The target is the peptidase A2 domain-containing protein from Rubrivirga marina.

Target sequence: MPLAGCEVPVSGEPSRIEAPADSSGIAFSLEGPGGAAIVVPVSINGGPERPFVLDTGATLTCLDAAVADSLDLPSRPGVRGTGAGIGGVGSVGIVQADSFRVGDVTAYDLTICTLDLSAIEGVGLEADGLVGLNFLTSFRVGLDFETQTLTLAP

Starting binder sequence: MRLDLTFEPYRPPDGSSRSEILTKRPGDTLYDVLLEAARRARNDDDEVVVRVPASAPLRIVVRLR

Backbone model:
Amino acid sequence: MPLAGCEVPVSGEPSRIEAPADSSGIAFSLEGPGGAAIVVPVSINGGPERPFVLDTGATLTCLDAAVADSLDLPSRPGVRGTGAGIGGVGSVGIVQADSFRVGDVTAYDLTICTLDLSAIEGVGLEADGLVGLNFLTSFRVGLDFETQTLTLAP
Amino acid sequence: MRLDLTFEPYRPPDGSSRSEILTKRPGDTLYDVLLEAARRARNDDDEVVVRVPASAPLRIVVRLR
């Protein structure tokens, strides 16, 4: 029953998208039970790449709360939501990433929902977050399962 | 298998043609929903519409390429 989104009173859209005209895409992996999690590397605020699951069921992009704390991402005061991750209902925070990069595509000032994702580690899936609709809706999204390549075309 | 996903504003039913409609519920993986969409699309011109209840103003249009 996990709900991968948050209900919040604010728009989660980035302030700007930067994408090259000739993006070659990025490799994804299939992980977790049955190979059913589509995992892509994501860099937050220019940091090291972290595994994220593509999840069009999430209205907001989500990040594991402990990871968000370790990155000291600024919270949005007065903005709280309720949501459920893959493993159940948990408390959520609302933070902002200065940059959120997938391959050579970067979203700036992206609103991120934080929640406890520890349940997904219990099924052998290591992911730090979920790539949600507030990032994906700017693109025509290509998924090539033969080459395991994600493309994001504005 | 190659899939293209685009995001469209929600539109009310209008009796228009061949949209297959799937619902992606909490707990469904995107991969499994996309496999089902691909099974329902029979050729390159087919579109399968995926509703995501948490994003009611948007639909996901899936095309098999």
């Amino acid at each position: 029953m996990p709900l991968a989104g948050c209900e919040v009173p604010v728009s989660g859209e980035p302030s700007r998208i930067e994408a090259p005209a000739d993006s070659s895409g990025i490799a994804f992996s299939l992980e977790g039970p049955g190979g059913a999690a589509i995992v892509v590397p994501v860099s937050i605020n220019g940091g090291p790449e972290r595994p994220f699951v593509l999840d069009t069921g999430a209205t907001l992009t989500c990040l594991d709360a402990a990871v968000a704390d370790s990155l000291d991402l600024p919270s949005r005061p007065g903005v709280r939501g309720t949501g459920a991750g893959i493993g159940g209902v948990g408390s959520v925070g609302i933070v902002q990433a200065d940059s959120f990069r997938v391959g050579d595509v970067t979203a700036y000032d992206l609103t991120i929902c934080t929640l406890d994702l520890s349940a997904i580690e219990g099924v052998g899936l290591e992911a730090d977050g979920l790539v949600g609709l507030n990032f994906l809706t700017s693109f025509r999204v290509g998924l090539d399962f033969e080459t395991q390549t994600l493309t994001l075309a504005p | 298998m190659r899939l293209d996903l685009t995001f469209e504003p929600y539109r009310p039913p209008d009796g228009s043609s061949r949209s297959e409609i799937l619902t992606k519920r909490p707990g469904d993986t995107l991969y499994d929903v996309l496999l089902e969409a691909a099974r329902r699309a029979r050729n390159d011109d087919d579109e399968v519409v995926v509703r995501v209840p948490a994003s009611a103003p948007l639909r996901i249009v899936v095309r098999l390429r």

All structures and effects on binding described here are computed predictions, not measurements.

## Variant 1: V52I

V52I leaves predicted binding about the same. The binder's loop valine only grazes target T56 and G57, and isoleucine grazes just T56, so the added carbon finds no new packing. The starting design remains the baseline.

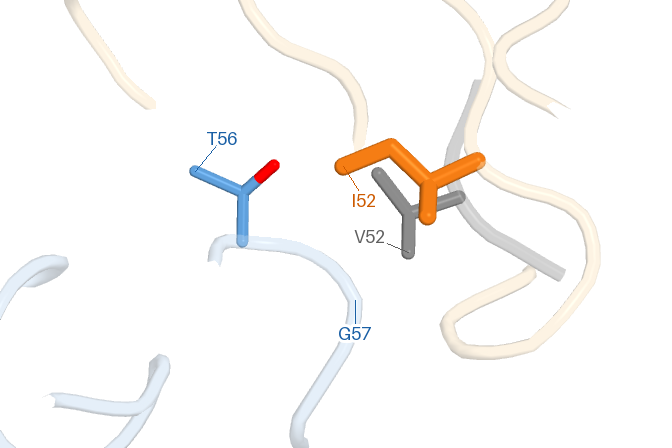
V52I beside target T56 and G57, with the old side chain gray, the new one orange and target residues blue. The close-ups each come from a single predicted structure, whose polar contacts are dashed; only those that persist from model to model count as bonds in the text.

## Variant 2: L34A

With L34A, predicted binding is weaker. This helix leucine lightly touches target I38, L143 and F145, whereas alanine reaches only L143. Leucine probably helps fill this hydrophobic patch, although contacts also shift elsewhere, including lost salt bridges from binder R2 and K24. L34 stays.

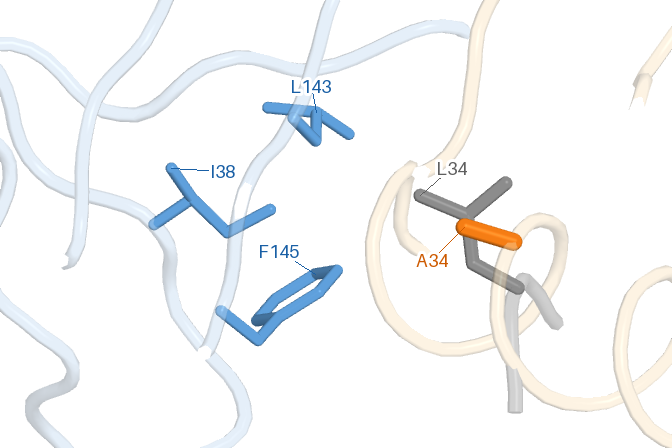
L34A with target I38, L143 and F145.

## Variant 3: S55G

S55G has no appreciable predicted effect and is not kept. The loop serine brushes target T59 and L133, while glycine makes no steady contact. Binder R2 also loses its salt bridges to target D144 and E146, suggesting that these contribute little.

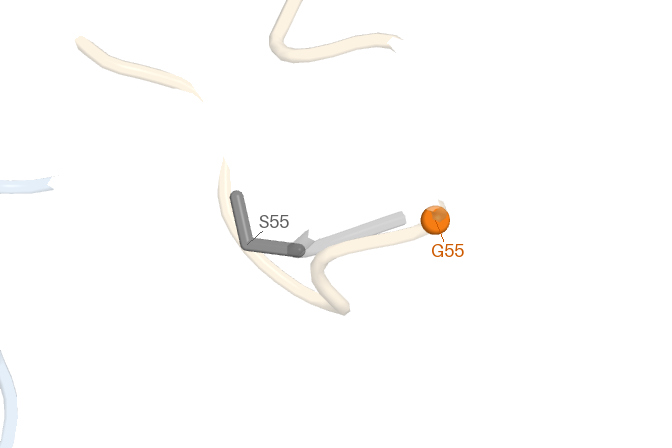
S55G, with the old binder laid onto the new pose and no target residue close enough to draw.

## Variant 4: L5D and I60N

Together, L5D and I60N are expected to hurt badly, and no reliable complex is modelled. In the baseline, L5 in the binder's first strand pairs its backbone with target V141 and packs against L143, while I60 in the fourth strand rests on target T56. Both mutations put polar groups at greasy contacts, but their effects cannot be separated. Neither is kept.

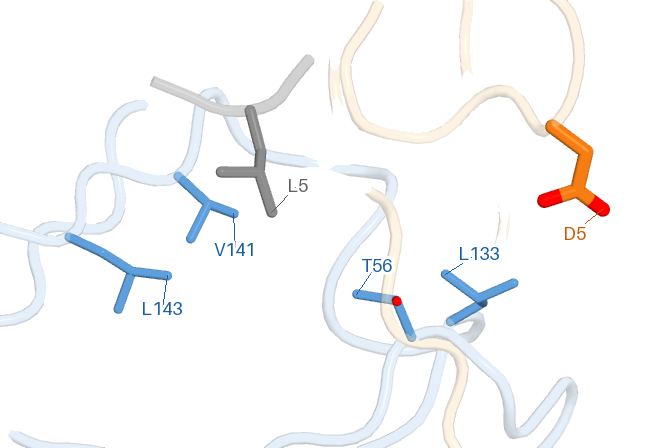
L5D near target T56, L133, V141 and L143, with the variant laid onto the baseline pose.

## Variant 5: M1Q and L5D

The predicted effect of M1Q with L5D is strongly negative, with no dependable pose. Binder M1 packs against target F145 and hydrogen-bonds to it through the backbone. Glutamine could keep that bond but is less suited to an aromatic neighbor. L5D recurs and is the likelier culprit, though it is not isolated. Both are dropped.

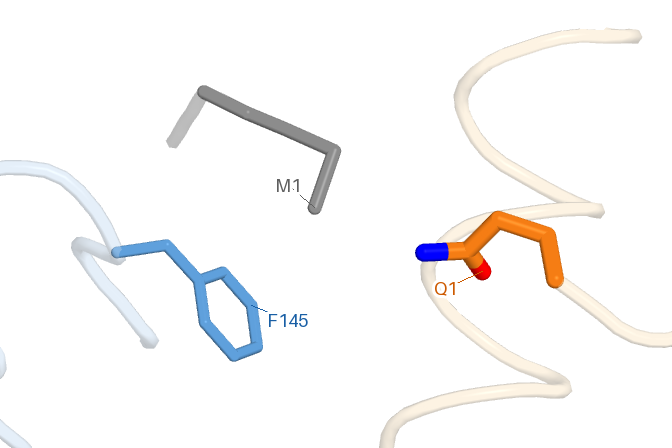
M1Q beside target F145, with the variant laid onto the baseline pose.

## Variant 6: D4L

D4L is predicted to diminish binding sharply, leaving the binder's placement uncertain. D4, in the first strand, forms a salt bridge with target R140 that leucine cannot make. The charge may help align the strand, or a greasy residue may simply suit this polar spot poorly. D4 is retained.

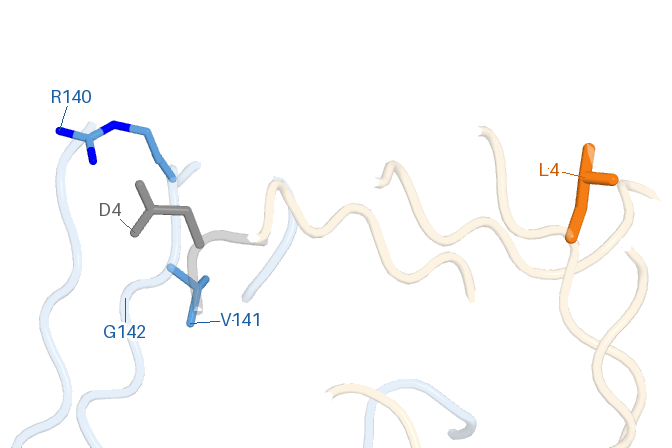
D4L near target R140, V141 and G142, with the variant laid onto the baseline pose.

## Variant 7: L5E

L5E on its own underperforms severely in silico and yields no trustworthy complex. Changing this position alone is therefore enough to disrupt the modelled interface. Where leucine lies against target L143, glutamate would probably bury an unpaired charge beside the backbone pairing with V141. The baseline is unchanged.

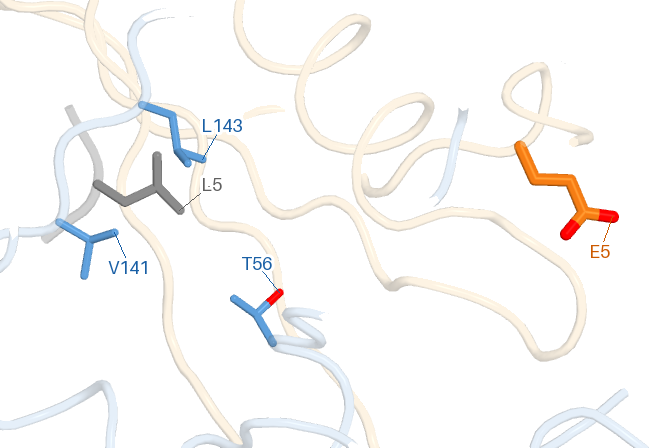
L5E near target T56, V141 and L143, with the variant laid onto the baseline pose.

## Variant 8: D32E

Predicted binding hardly moves with D32E. Either acid at this helix position only skims target A36, which offers no charge to pair with, so the longer side chain has little to gain. The mutation is not carried forward.

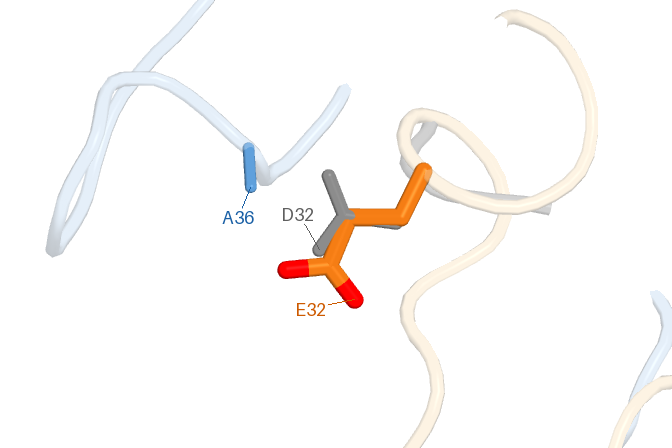
D32E beside target A36.

## Variant 9: T6E

T6E performs about as well as the baseline in silico. Threonine in the first strand packs against target R140, and glutamate does the same without forming the salt bridge its charge might suggest. Binder R2 again loses its salt bridges at no evident cost. T6 stays.

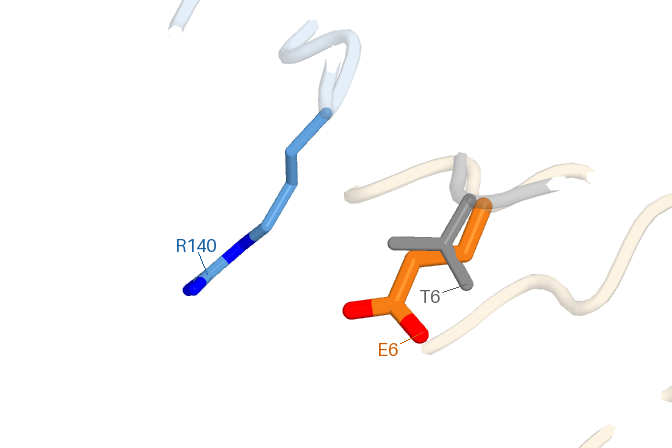
T6E beside target R140.

## Variant 10: F7S and A54K

Combining F7S and A54K makes predicted binding far weaker, with no convincing pose. Binder F7, in the first strand, nestles among target L133, L136, T137 and V141, a largely hydrophobic site that serine is too small and polar to fill. Binder A54 makes a backbone hydrogen bond to target T59 from a loop, where lysine adds bulk and charge. Losing the ring is a plausible cause, but either mutation could contribute. Both are discarded.

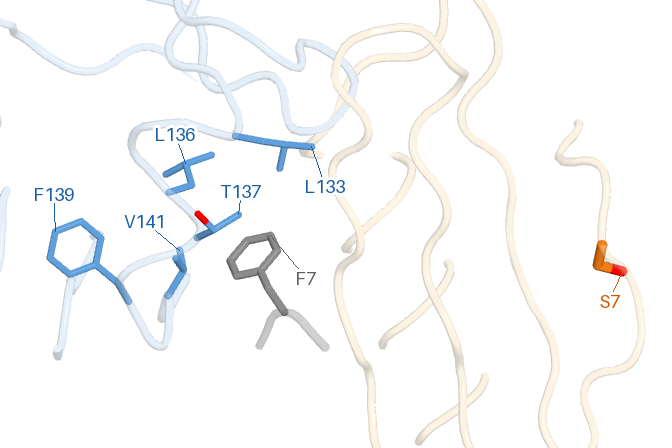
F7S among target L133, L136, T137, F139 and V141, with the variant laid onto the baseline pose.

## Variant 11: L5H and L30F

L5H with L30F has a large negative predicted effect, and the complex cannot be modelled reliably. Histidine brings a polar ring to the leucine contact with target L143. The binder's L30, in the helix, fits against target I38, L54 and T56, where phenylalanine may be too bulky. The loss cannot be assigned to either mutation, and both leucines stay.

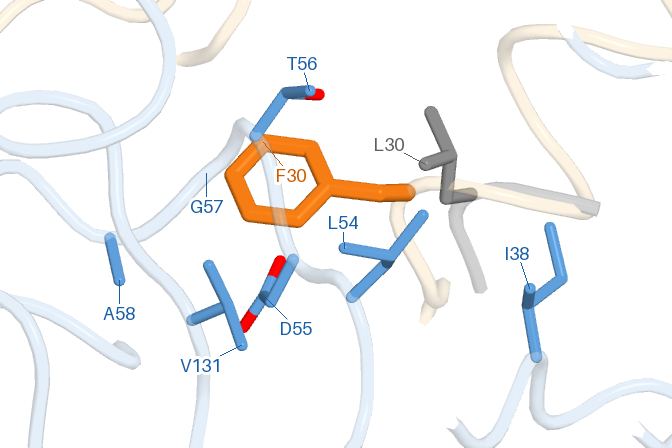
L30F near target I38, L54, D55, T56, G57, A58 and V131, with the variant laid onto the baseline pose.

## Variant 12: V52L

V52L is predicted to boost binding. Where valine only grazes target T56 and G57, leucine packs against target L133. Isoleucine is the same size but gives no gain, so shape seems to matter: leucine branches farther from the backbone and apparently reaches the hydrophobic surface better. Binder F7 loses its contact with target V141 and R2 its bridge to E146, yet this variant becomes the baseline.

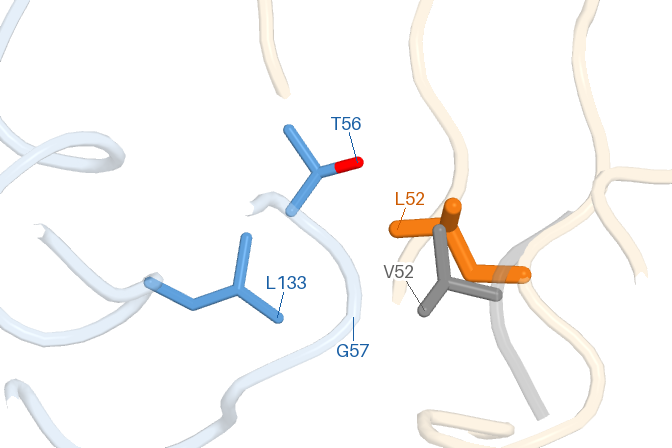
V52L with target T56, G57 and L133.

## Variant 13: L5Y

L5Y is expected to hurt greatly, and no credible pose emerges. Tyrosine could in principle preserve the backbone pairing with target V141, but its large, hydroxyl-tipped ring may not fit against L143. Taken with the acids and histidine, this suggests a site that needs a compact, nonpolar side chain. L5 is retained.

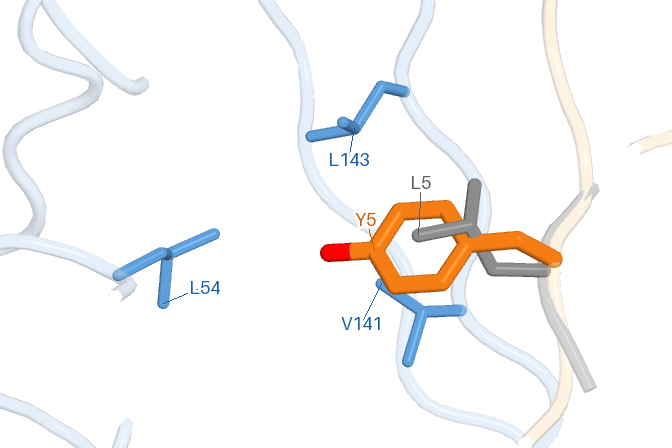
L5Y with target L54, V141 and L143.

## Variant 14: Y31Q

Y31Q underperforms the baseline in silico. The helix tyrosine spreads across target L30, A36, I38 and F145, while glutamine keeps only L30 and F145. Binder L52 also loses its packing with target L133. The broad aromatic face probably covers this patch better than a slender amide, and Y31 stays.

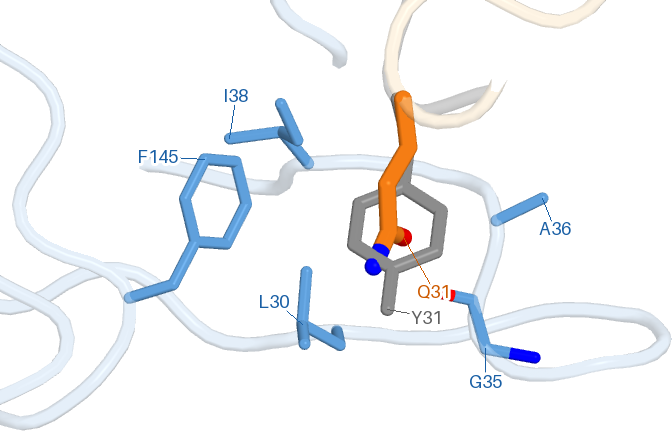
Y31Q with target L30, G35, A36, I38 and F145.

## Variant 15: K24Q and R51N

Predicted binding is stronger with K24Q and R51N. Binder K24 forms a salt bridge with target D55 in the starting design, but in the baseline this loop lysine only brushes D55, T56 and G57. Glutamine hydrogen-bonds to T56. Position 51, in the third strand, has no steady target contact as arginine or asparagine. The new bond may explain the gain, but neither mutation is tested alone. Both enter the baseline.

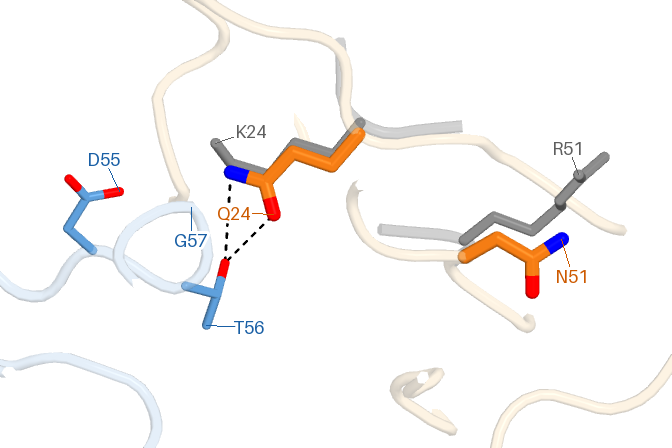
K24Q and R51N, shown with target D55, T56 and G57.

## Variant 16: L3M

The predicted effect of L3M is positive. Both side chains leave the first strand's backbone paired with target L143, so the direct contact does not explain the gain. Elsewhere, binder L34 now packs against target F145, suggesting that flexible methionine lets the helix settle closer. This variant becomes the baseline.

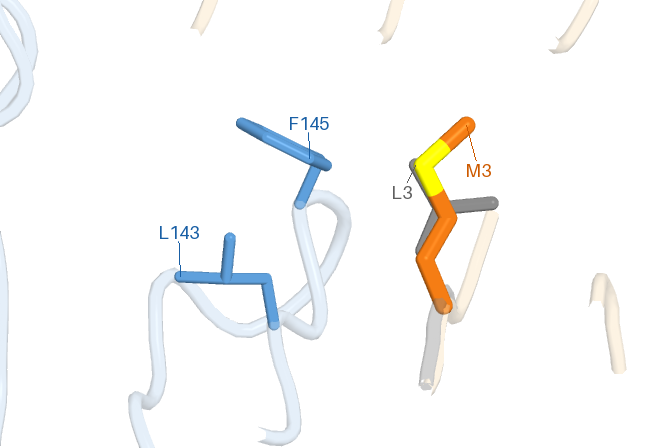
L3M with target L143 and F145.

## Variant 17: R42A

R42A is predicted to diminish binding. Neither arginine nor alanine at this loop position touches the target steadily, so the contacts offer no explanation. An effect on the binder's own fold or charge is possible. R42 stays.

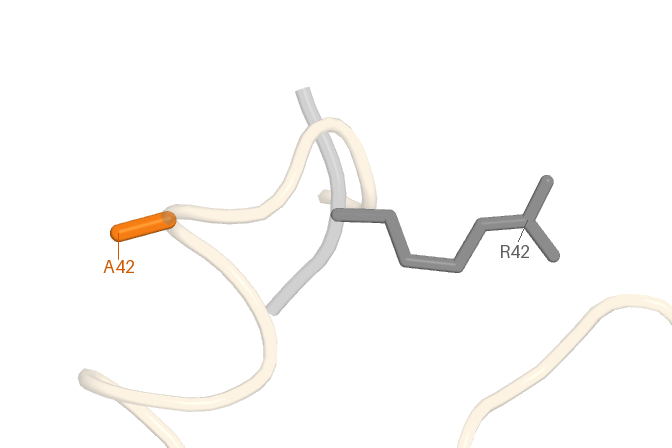
R42A, with the old binder laid onto the new pose and no target residue near enough to draw.

## The resulting design

The best design is variant 16, which carries L3M, K24Q, R51N and V52L. Its predicted binding is far stronger than that of the starting design, and its interface is modelled with confidence.

Final binder sequence: MRMDLTFEPYRPPDGSSRSEILTQRPGDTLYDVLLEAARRARNDDDEVVVNLPASAPLRIVVRLR

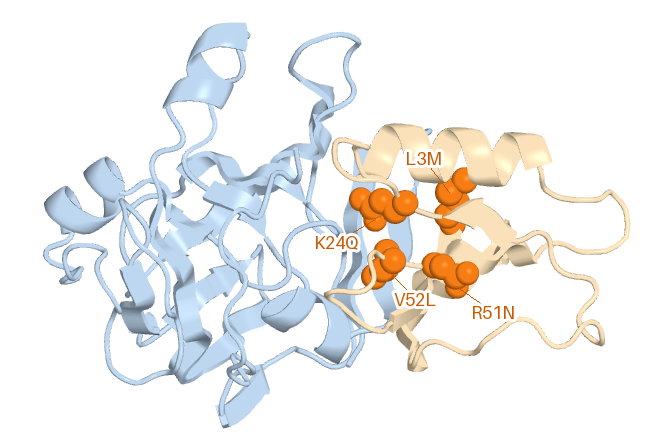
The final complex, with the target pale blue, the binder pale orange and side chains that differ from the start as orange spheres.

## What the target wants

The predictions favor a binder whose N-terminal segment pairs with the target's edge, with the backbones of M1, M3 and L5 bonding to target F145, L143 and V141. Position 5 does best with leucine, and every variant with a charged, polar or aromatic replacement fares far worse. Aspartate is favored over leucine at position 4, although its bridge to target R140 is absent from the final model.

Hydrophobic packing appears to carry much of the rest. The binder's helix does best with aromatic Y31 and aliphatic L34 over the patch around target I38 and F145, and trimming either is expected to hurt. Binder F7 and L52 meet target L133, with leucine preferred to valine or isoleucine at 52. Binder L30, I60 and the hydrogen-bonding Q24 gather around target T56. The preferences at 7, 24, 30 and 60 are less certain because those positions change only in pairs.

The predictions give little reason to pursue salt bridges from binder R2 or the substitutions tried at 6, 32 and 55. They also caution against treating a residue such as R42 as expendable just because it makes no steady contact with the target.